The target is a DUF2591 domain-containing protein from Burkholderiaceae, possibly a single domain of it, with the sequence: MRVEFVSGILLDYWVARASGIEFKTAREAALALDGQMAPCIFKTAQGTLRIAREDVISAWRPSSDWTIGGDIIGRERIGIIPAGIDWKAYATGDMDATSYGVDPLIAAMRAFVVSKFGKEVPDENIFIQGL

The starting binder is a nanobody, numbered sequentially along its chain: QVQLVESGGGSVQAGGSLRLSCAASGVLGNIINMGWFRQAPGKQREFVAAIFLRSGDTYYADSVKGRFTITRDNAKNTMYLQMDSLKPEDTAVYYCNALKRLSDDIYLWYWGQGTQVTVSS

Co-folded model of the target and the binder:
Amino acid sequence: MRVEFVSGILLDYWVARASGIEFKTAREAALALDGQMAPCIFKTAQGTLRIAREDVISAWRPSSDWTIGGDIIGRERIGIIPAGIDWKAYATGDMDATSYGVDPLIAAMRAFVVSKFGKEVPDENIFIQGL
Amino acid sequence: QVQLVESGGGSVQAGGSLRLSCAASGVLGNIINMGWFRQAPGKQREFVAAIFLRSGDTYYADSVKGRFTITRDNAKNTMYLQMDSLKPEDTAVYYCNALKRLSDDIYLWYWGQGTQVTVSS
Repeated sequence: MRVEFVSGILLDYWVARASGIEFKTAREAALALDGQMAPCIFKTAQGTLRIAREDVISAWRPSSDWTIGGDIIGRERIGIIPAGIDWKAYATGDMDATSYGVDPLIAAMRAFVVSKFGKEVPDENIFIQGL
Repeated sequence: QVQLVESGGGSVQAGGSLRLSCAASGVLGNIINMGWFRQAPGKQREFVAAIFLRSGDTYYADSVKGRFTITRDNAKNTMYLQMDSLKPEDTAVYYCNALKRLSDDIYLWYWGQGTQVTVSS
């Protein structure tokens, strides 16, 4: 699956993976079965992603919520510039990366994912791992 | 705000039994589940048992299945952990916790201060 075409919940999933955050079932997250409250994301029955971190469960939508995505941009020092009607982003991680998006968050989150995994990621179906 | 207070810890010989209590007070609406965790010195905190308040469903760590039983008294807002056939490996500080829904998007865990359980061989 080419990262340049990934958006929405799939992009948000891969951003969590690029941050080293595991995907767990809703039950595992709600019970904190690993004991240490290690950060994890999970999918609700309504099909949205949440993150369990630091004794809080909250929404996980870094590609559409500047509060969440902005923390990642700052932490990872992601650069963003206009590119015609779209946006271009630059990230450095395991490798230098660029990507594009229709808005700055999408571009930045894609560049971050590319910087960790390259231009293609596995076709993981997070709907099978739900509940 | 939820406050949790554990009690019932102590010292016991291997093969013995203890019952822990976790009394909840404060604003208790919308608690999803309650549970027990334990932490031995120099080790990471680990899951022991949990109960979902609405369904009554229970979950146990493999290391305690068949020996420990979690129950809840809804009228007293108190959760119990009956610990039977105790082993020295069960020695730890035991914490209770509760997961409370604050809104559609925000849930918080609350933790007690812990109670010491010591099992000597």

The site on the target has two parts: a helix and loop running from R27 to M37, and D55 with the strand V56 to A59, near R50. The nanobody meets the first with its CDRs and framework, and pairs its CDR3 backbone with the second. All structures and binding effects described here are computed, not measured. Each mutant is made from, and compared with, the best design so far, called the template. Swaps always refer to binder residues.

The first mutant combines L99→Y and W109→L in CDR3. L99 rests against target A30 and I57, while W109 covers those two along with A29, A32, A52 and D55. The calculation strongly disfavors the pair and yields no reliable pose. Enlarging one side chain while shrinking the other may spoil their shared packing.

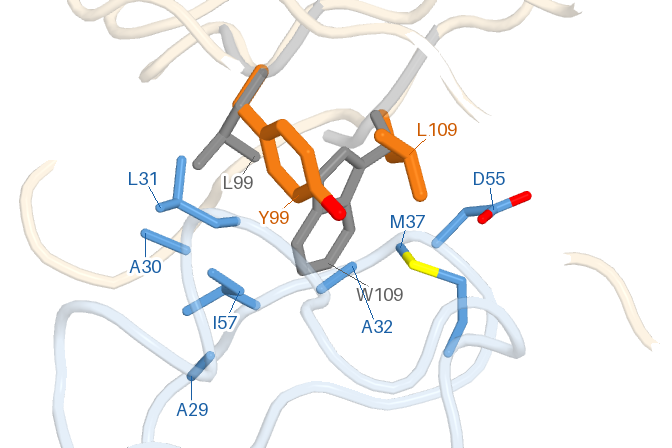
W109→L and L99→Y, laid onto the template's pose near target A30, D55 and I57, with old side chains gray, new ones orange and target residues blue. Dashes in these pictures mark polar contacts in a single prediction; the text counts only contacts that most of the models share.

I106→T and L108→E replace CDR3 residues that lie on target S58 and V56, respectively. Predicted affinity is much lower. Both new side chains only graze the strand, and new salt bridges from binder D105 to target R50 and R61 do not compensate. Losing the isoleucine could contribute, as could placing a glutamate near target D55.

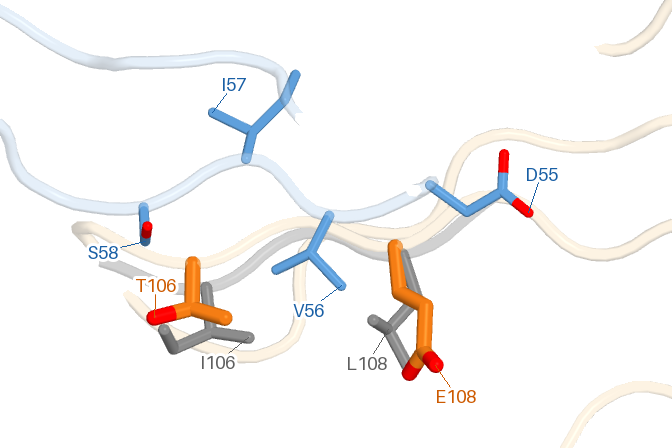
I106→T and L108→E beside target D55 to S58.

In CDR1, N33 hydrogen-bonds to the backbone of target A30. Lengthening it by one methylene, N33→Q, gives a mutant that underperforms badly in silico, with no dependable placement. The amide is retained, so the bond probably requires asparagine's exact reach.

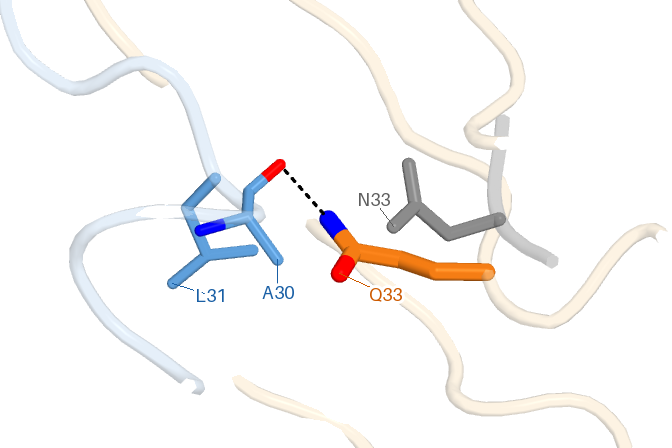
N33→Q near target A30 and L31.

Y107→R alters a CDR3 residue that hydrogen-bonds to target R50, packs against I57 and pairs with the I57 backbone. The swap is heavily disfavored by the calculation. Both I57 contacts survive, but the arginine sits close to target R50, suggesting charge repulsion. Binder W109 also loses its packing on target A52 and I57.

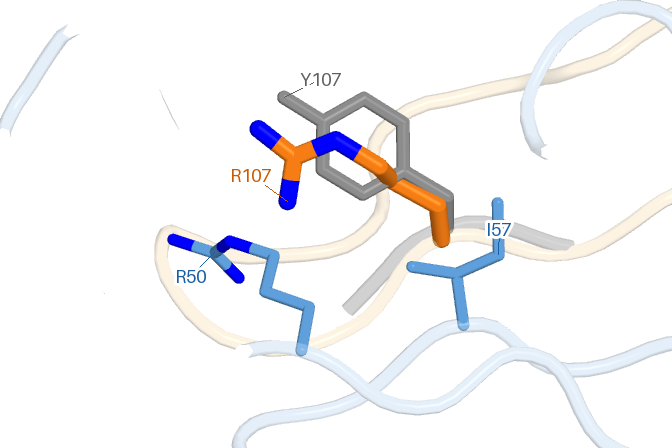
Y107→R with target R50 and I57.

Y107→D puts the opposite charge in place of the same tyrosine, between target R50 and I57. Predicted affinity falls far below the template's, and the pose is uncertain. A nearby arginine does not guarantee a useful salt bridge; a carboxylate may be costly to desolvate beside the hydrophobic I57.

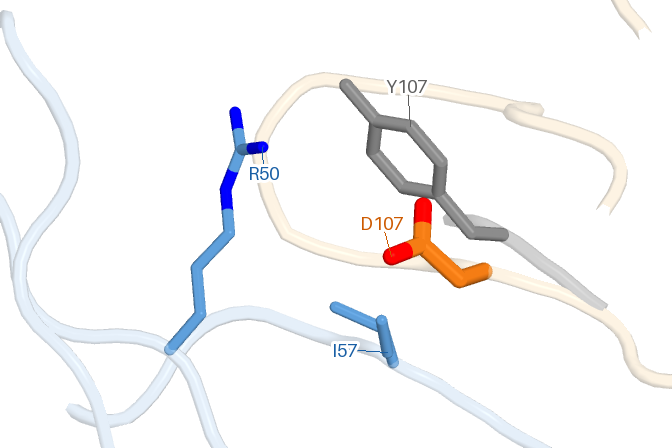
Y107→D laid onto the template's pose, with target R50 and I57.

N33→V removes the amide that bonds to target A30, and A50→L enlarges a CDR2 residue that just brushes target L31. This mutant underperforms by a wide margin in silico and cannot be placed with confidence. Valine cannot make the hydrogen bond and leucine may crowd L31, but their effects are not separable.

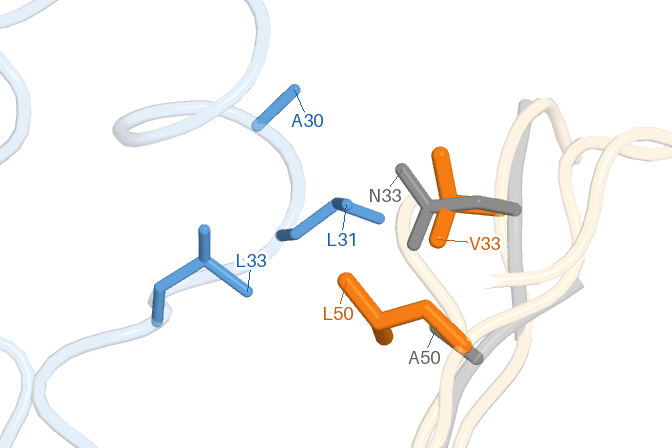
A50→L and N33→V laid onto the template's pose, near target A30, L31 and L33.

W109→F trims the large ring that spans target A29, A30, A32, A52, D55 and I57. Predicted affinity is higher, and this mutant becomes the template. Phenylalanine gives up A29 and A52, adds Q36, and keeps the rest, including the backbone bond to D55. A compact, nonpolar ring appears to fit better between the two parts of the site.

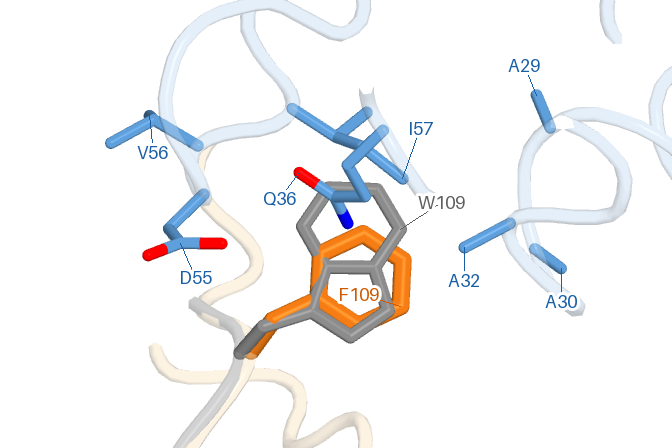
W109→F among target A30, A32, Q36, D55 and I57.

L99→H introduces a polar ring where leucine touches target A30 and I57. The calculation disfavors it sharply and settles on no trustworthy pose. Those two target side chains offer no hydrogen-bonding partner, so an aliphatic residue probably suits them better.

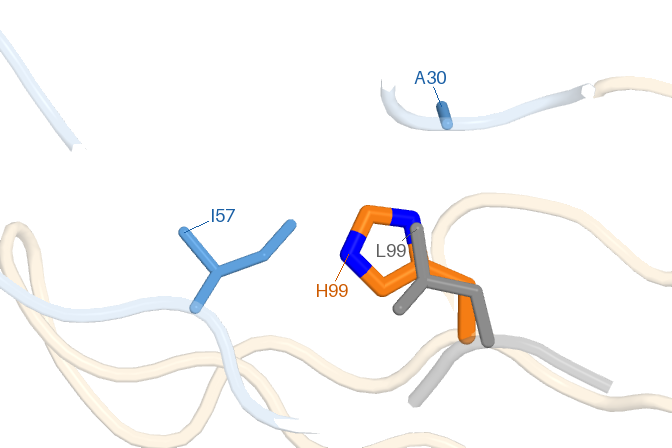
L99→H with target A30 and I57.

L99→Y and F109→Y place tyrosines at both positions that share target A30 and I57. Predicted affinity is far lower, without a credible pose. Added bulk and buried hydroxyls are plausible causes, though the cost of either swap alone is unknown.

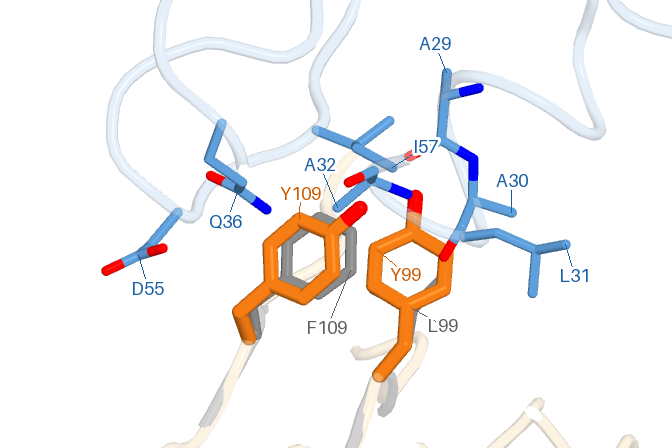
F109→Y and L99→Y laid onto the template's pose, near target A30, A32, D55 and I57.

F109→R exchanges the ring lying on target A30, A32, Q36, D55 and I57 for a flexible cation. The mutant underperforms in silico. Arginine keeps the packing and backbone bond with D55 and adds a hydrogen bond to the A30 backbone, but no longer packs on the other four residues. The polar contact seems not to repay the lost nonpolar surface.

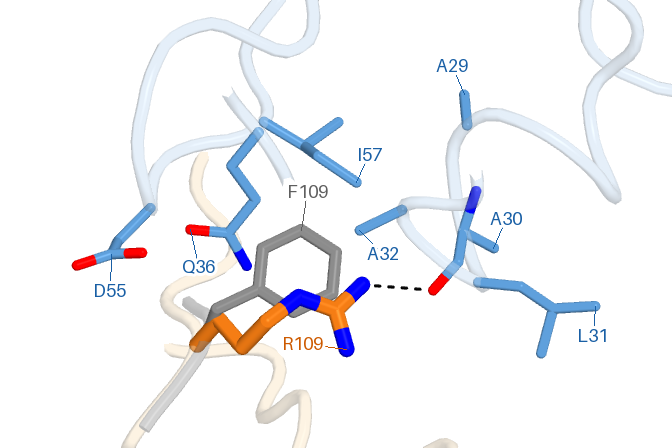
F109→R among target A30, A32, D55 and I57.

F52→L shrinks a CDR2 residue resting on target L31, while F109→H makes the ring over target A30, A32 and I57 polar. Together they are strongly disfavored by the calculation. L52 scarcely reaches L31, H109 packs only on target M37 and D55, and binder N33 loses its bond to A30. The grip on the helix appears to loosen, though neither swap is tested alone.

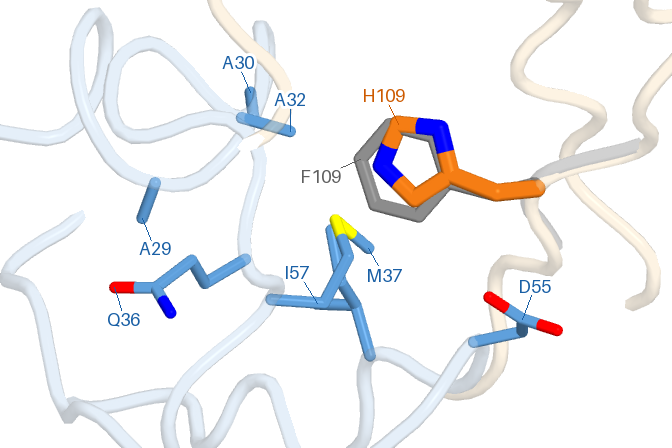
F109→H with target A30, A32, M37, D55 and I57.

D105→S and L108→R change two CDR3 residues along the strand: D105 skims target I57 to A59, and L108 packs on V56. The mutant outperforms the template in silico and replaces it. Both new residues make only glancing contact, so packing does not explain the gain. A more positive loop near target D55 may help.

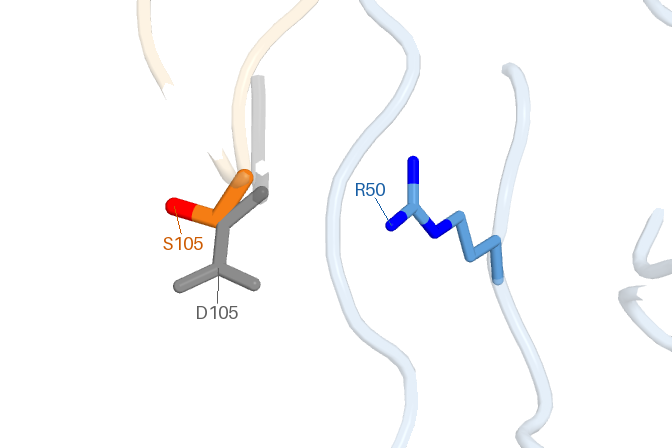
D105→S with target R50.

F52→Y adds a hydroxyl to the ring on target L31, and F109→A removes the ring covering target A30, A32 and I57. Predicted affinity drops steeply, and no convincing pose emerges. Alanine would probably leave a cavity at the center of the interface, though the tyrosine may share the blame.

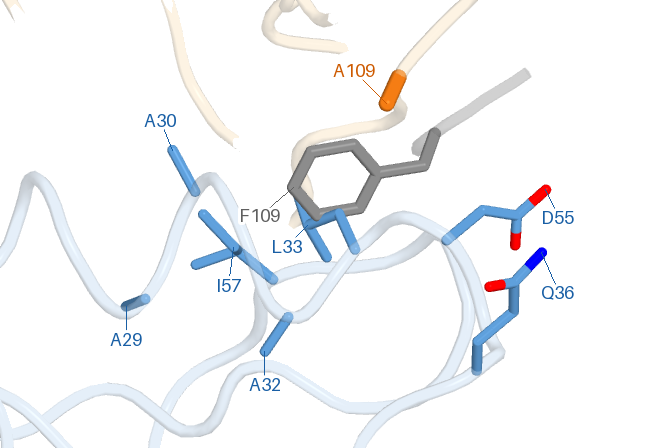
F109→A among target A30, A32, D55 and I57.

S105→D restores an aspartate at the edge of the strand, and R108→K changes the cation that lightly touches target D55 and V56. Predicted affinity is lower. Local contacts remain marginal, but binder N33 loses its packing on target L31, and framework F37 and R45 lose contact with target G35. Why the pose shifts is unclear.

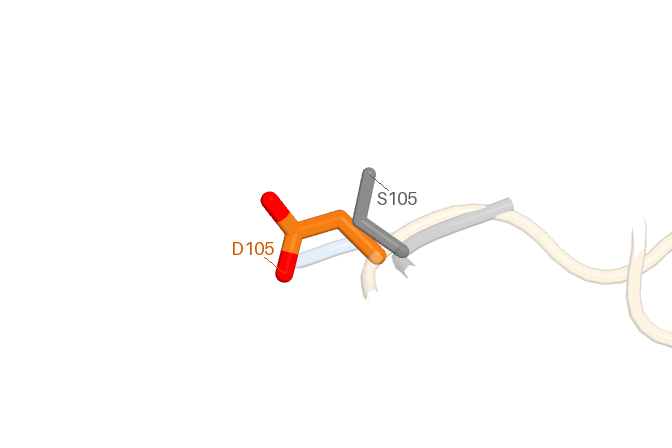
S105→D, with no target residue close enough to be drawn.

Y59→L replaces a CDR2 ring lying on target R27 and L31, and F109→H again alters the ring over target A30, A32 and I57. The combination underperforms severely in silico, with no reliable placement. Histidine at 109 is common to two poor mutants and may be too polar, but losing Y59 could also matter.

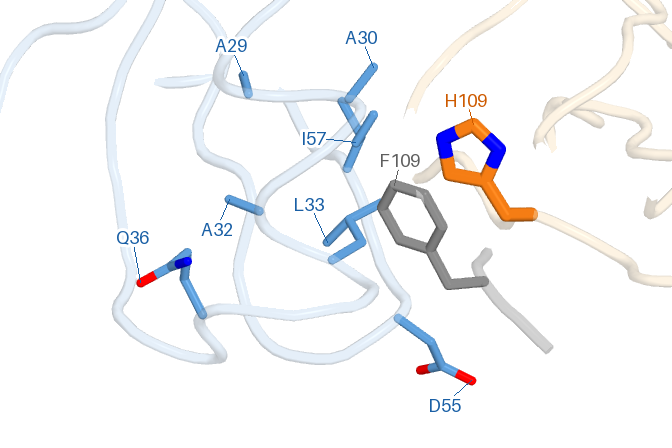
F109→H among target A30, A32, D55 and I57.

L99→W brings the largest side chain to leucine's place against target A30 and I57. The calculation strongly disfavors it and finds no secure pose. Every ring tried here accompanies a large predicted loss, suggesting a space too tight for aromatic residues.

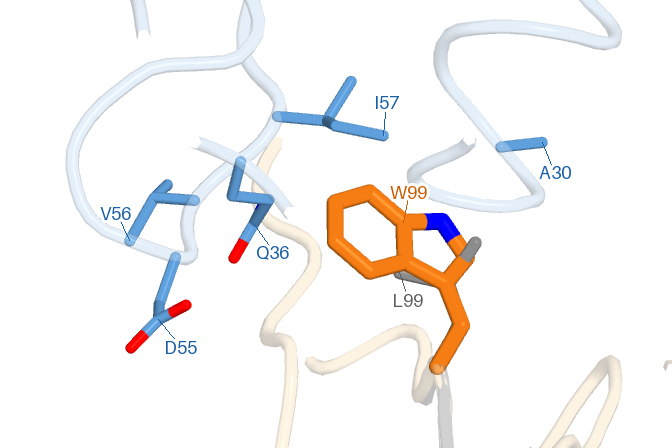
L99→W laid onto the template's pose, near target A30, D55 and I57.

F52→V and Y107→S remove two rings, one on target L31 and the other on I57. This mutant is favored by the calculation and becomes the template. V52 hardly contacts L31, which binder A50 now packs against, and F109 shifts from target Q36 to M37. S107 keeps only the backbone bond to I57. Smaller neutral residues may let the surfaces settle together, but neither swap can be credited alone.

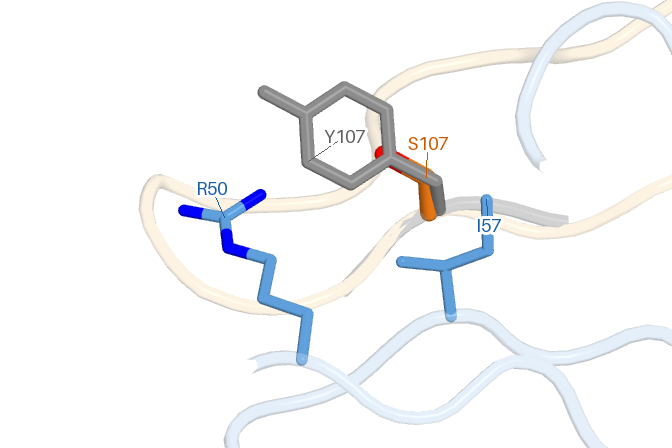
Y107→S with target R50 and I57.

I106→G deletes a side chain that now only grazes target V56 to S58. Predicted affinity is much lower, and the pose is unresolved. Such slight contacts do not explain the loss; glycine's flexibility may unsettle the CDR3 backbone that pairs with the strand.

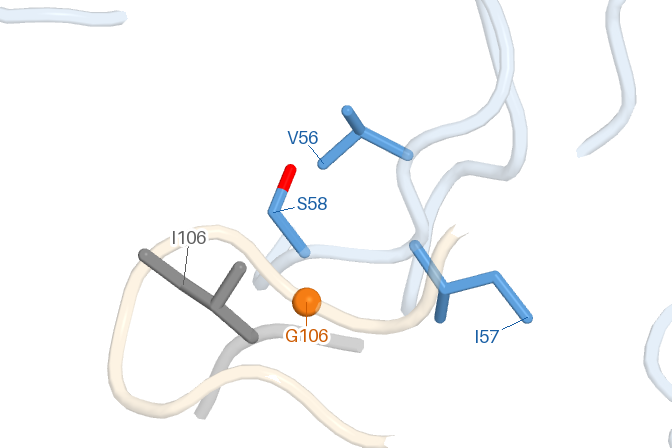
I106→G laid onto the template's pose, beside target V56, I57 and S58.

The best design carries F52→V, D105→S, Y107→S, L108→R and W109→F. It far outperforms the starting nanobody in silico and has a confidently predicted interface. Its sequence is: QVQLVESGGGSVQAGGSLRLSCAASGVLGNIINMGWFRQAPGKQREFVAAIVLRSGDTYYADSVKGRFTITRDNAKNTMYLQMDSLKPEDTAVYYCNALKRLSDSISRFYWGQGTQVTVSS

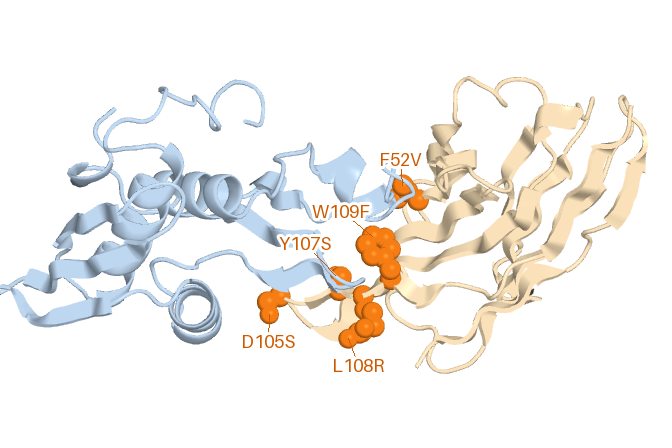
The final complex, with the target pale blue, the binder pale orange and the changed side chains as orange spheres.

For this target, the predictions favor a nonpolar core over target A30, A32 and I57, formed by leucine at binder position 99 and phenylalanine at 109. They favor asparagine at 33 for its bond to the A30 backbone, and a CDR3 whose residues 107 and 109 pair with the backbones of target I57 and D55. Binder A50 and Y59 cover target L31, while framework F37, Q44, R45, F47 and W111 hold the adjoining loop. Valine at 52, serine at 105 and 107, and arginine at 108 are favored in the pairs tested. The calculations argue against rings at 99, small or polar replacements at 109, a longer amide at 33, either charge at 107, and glycine at 106.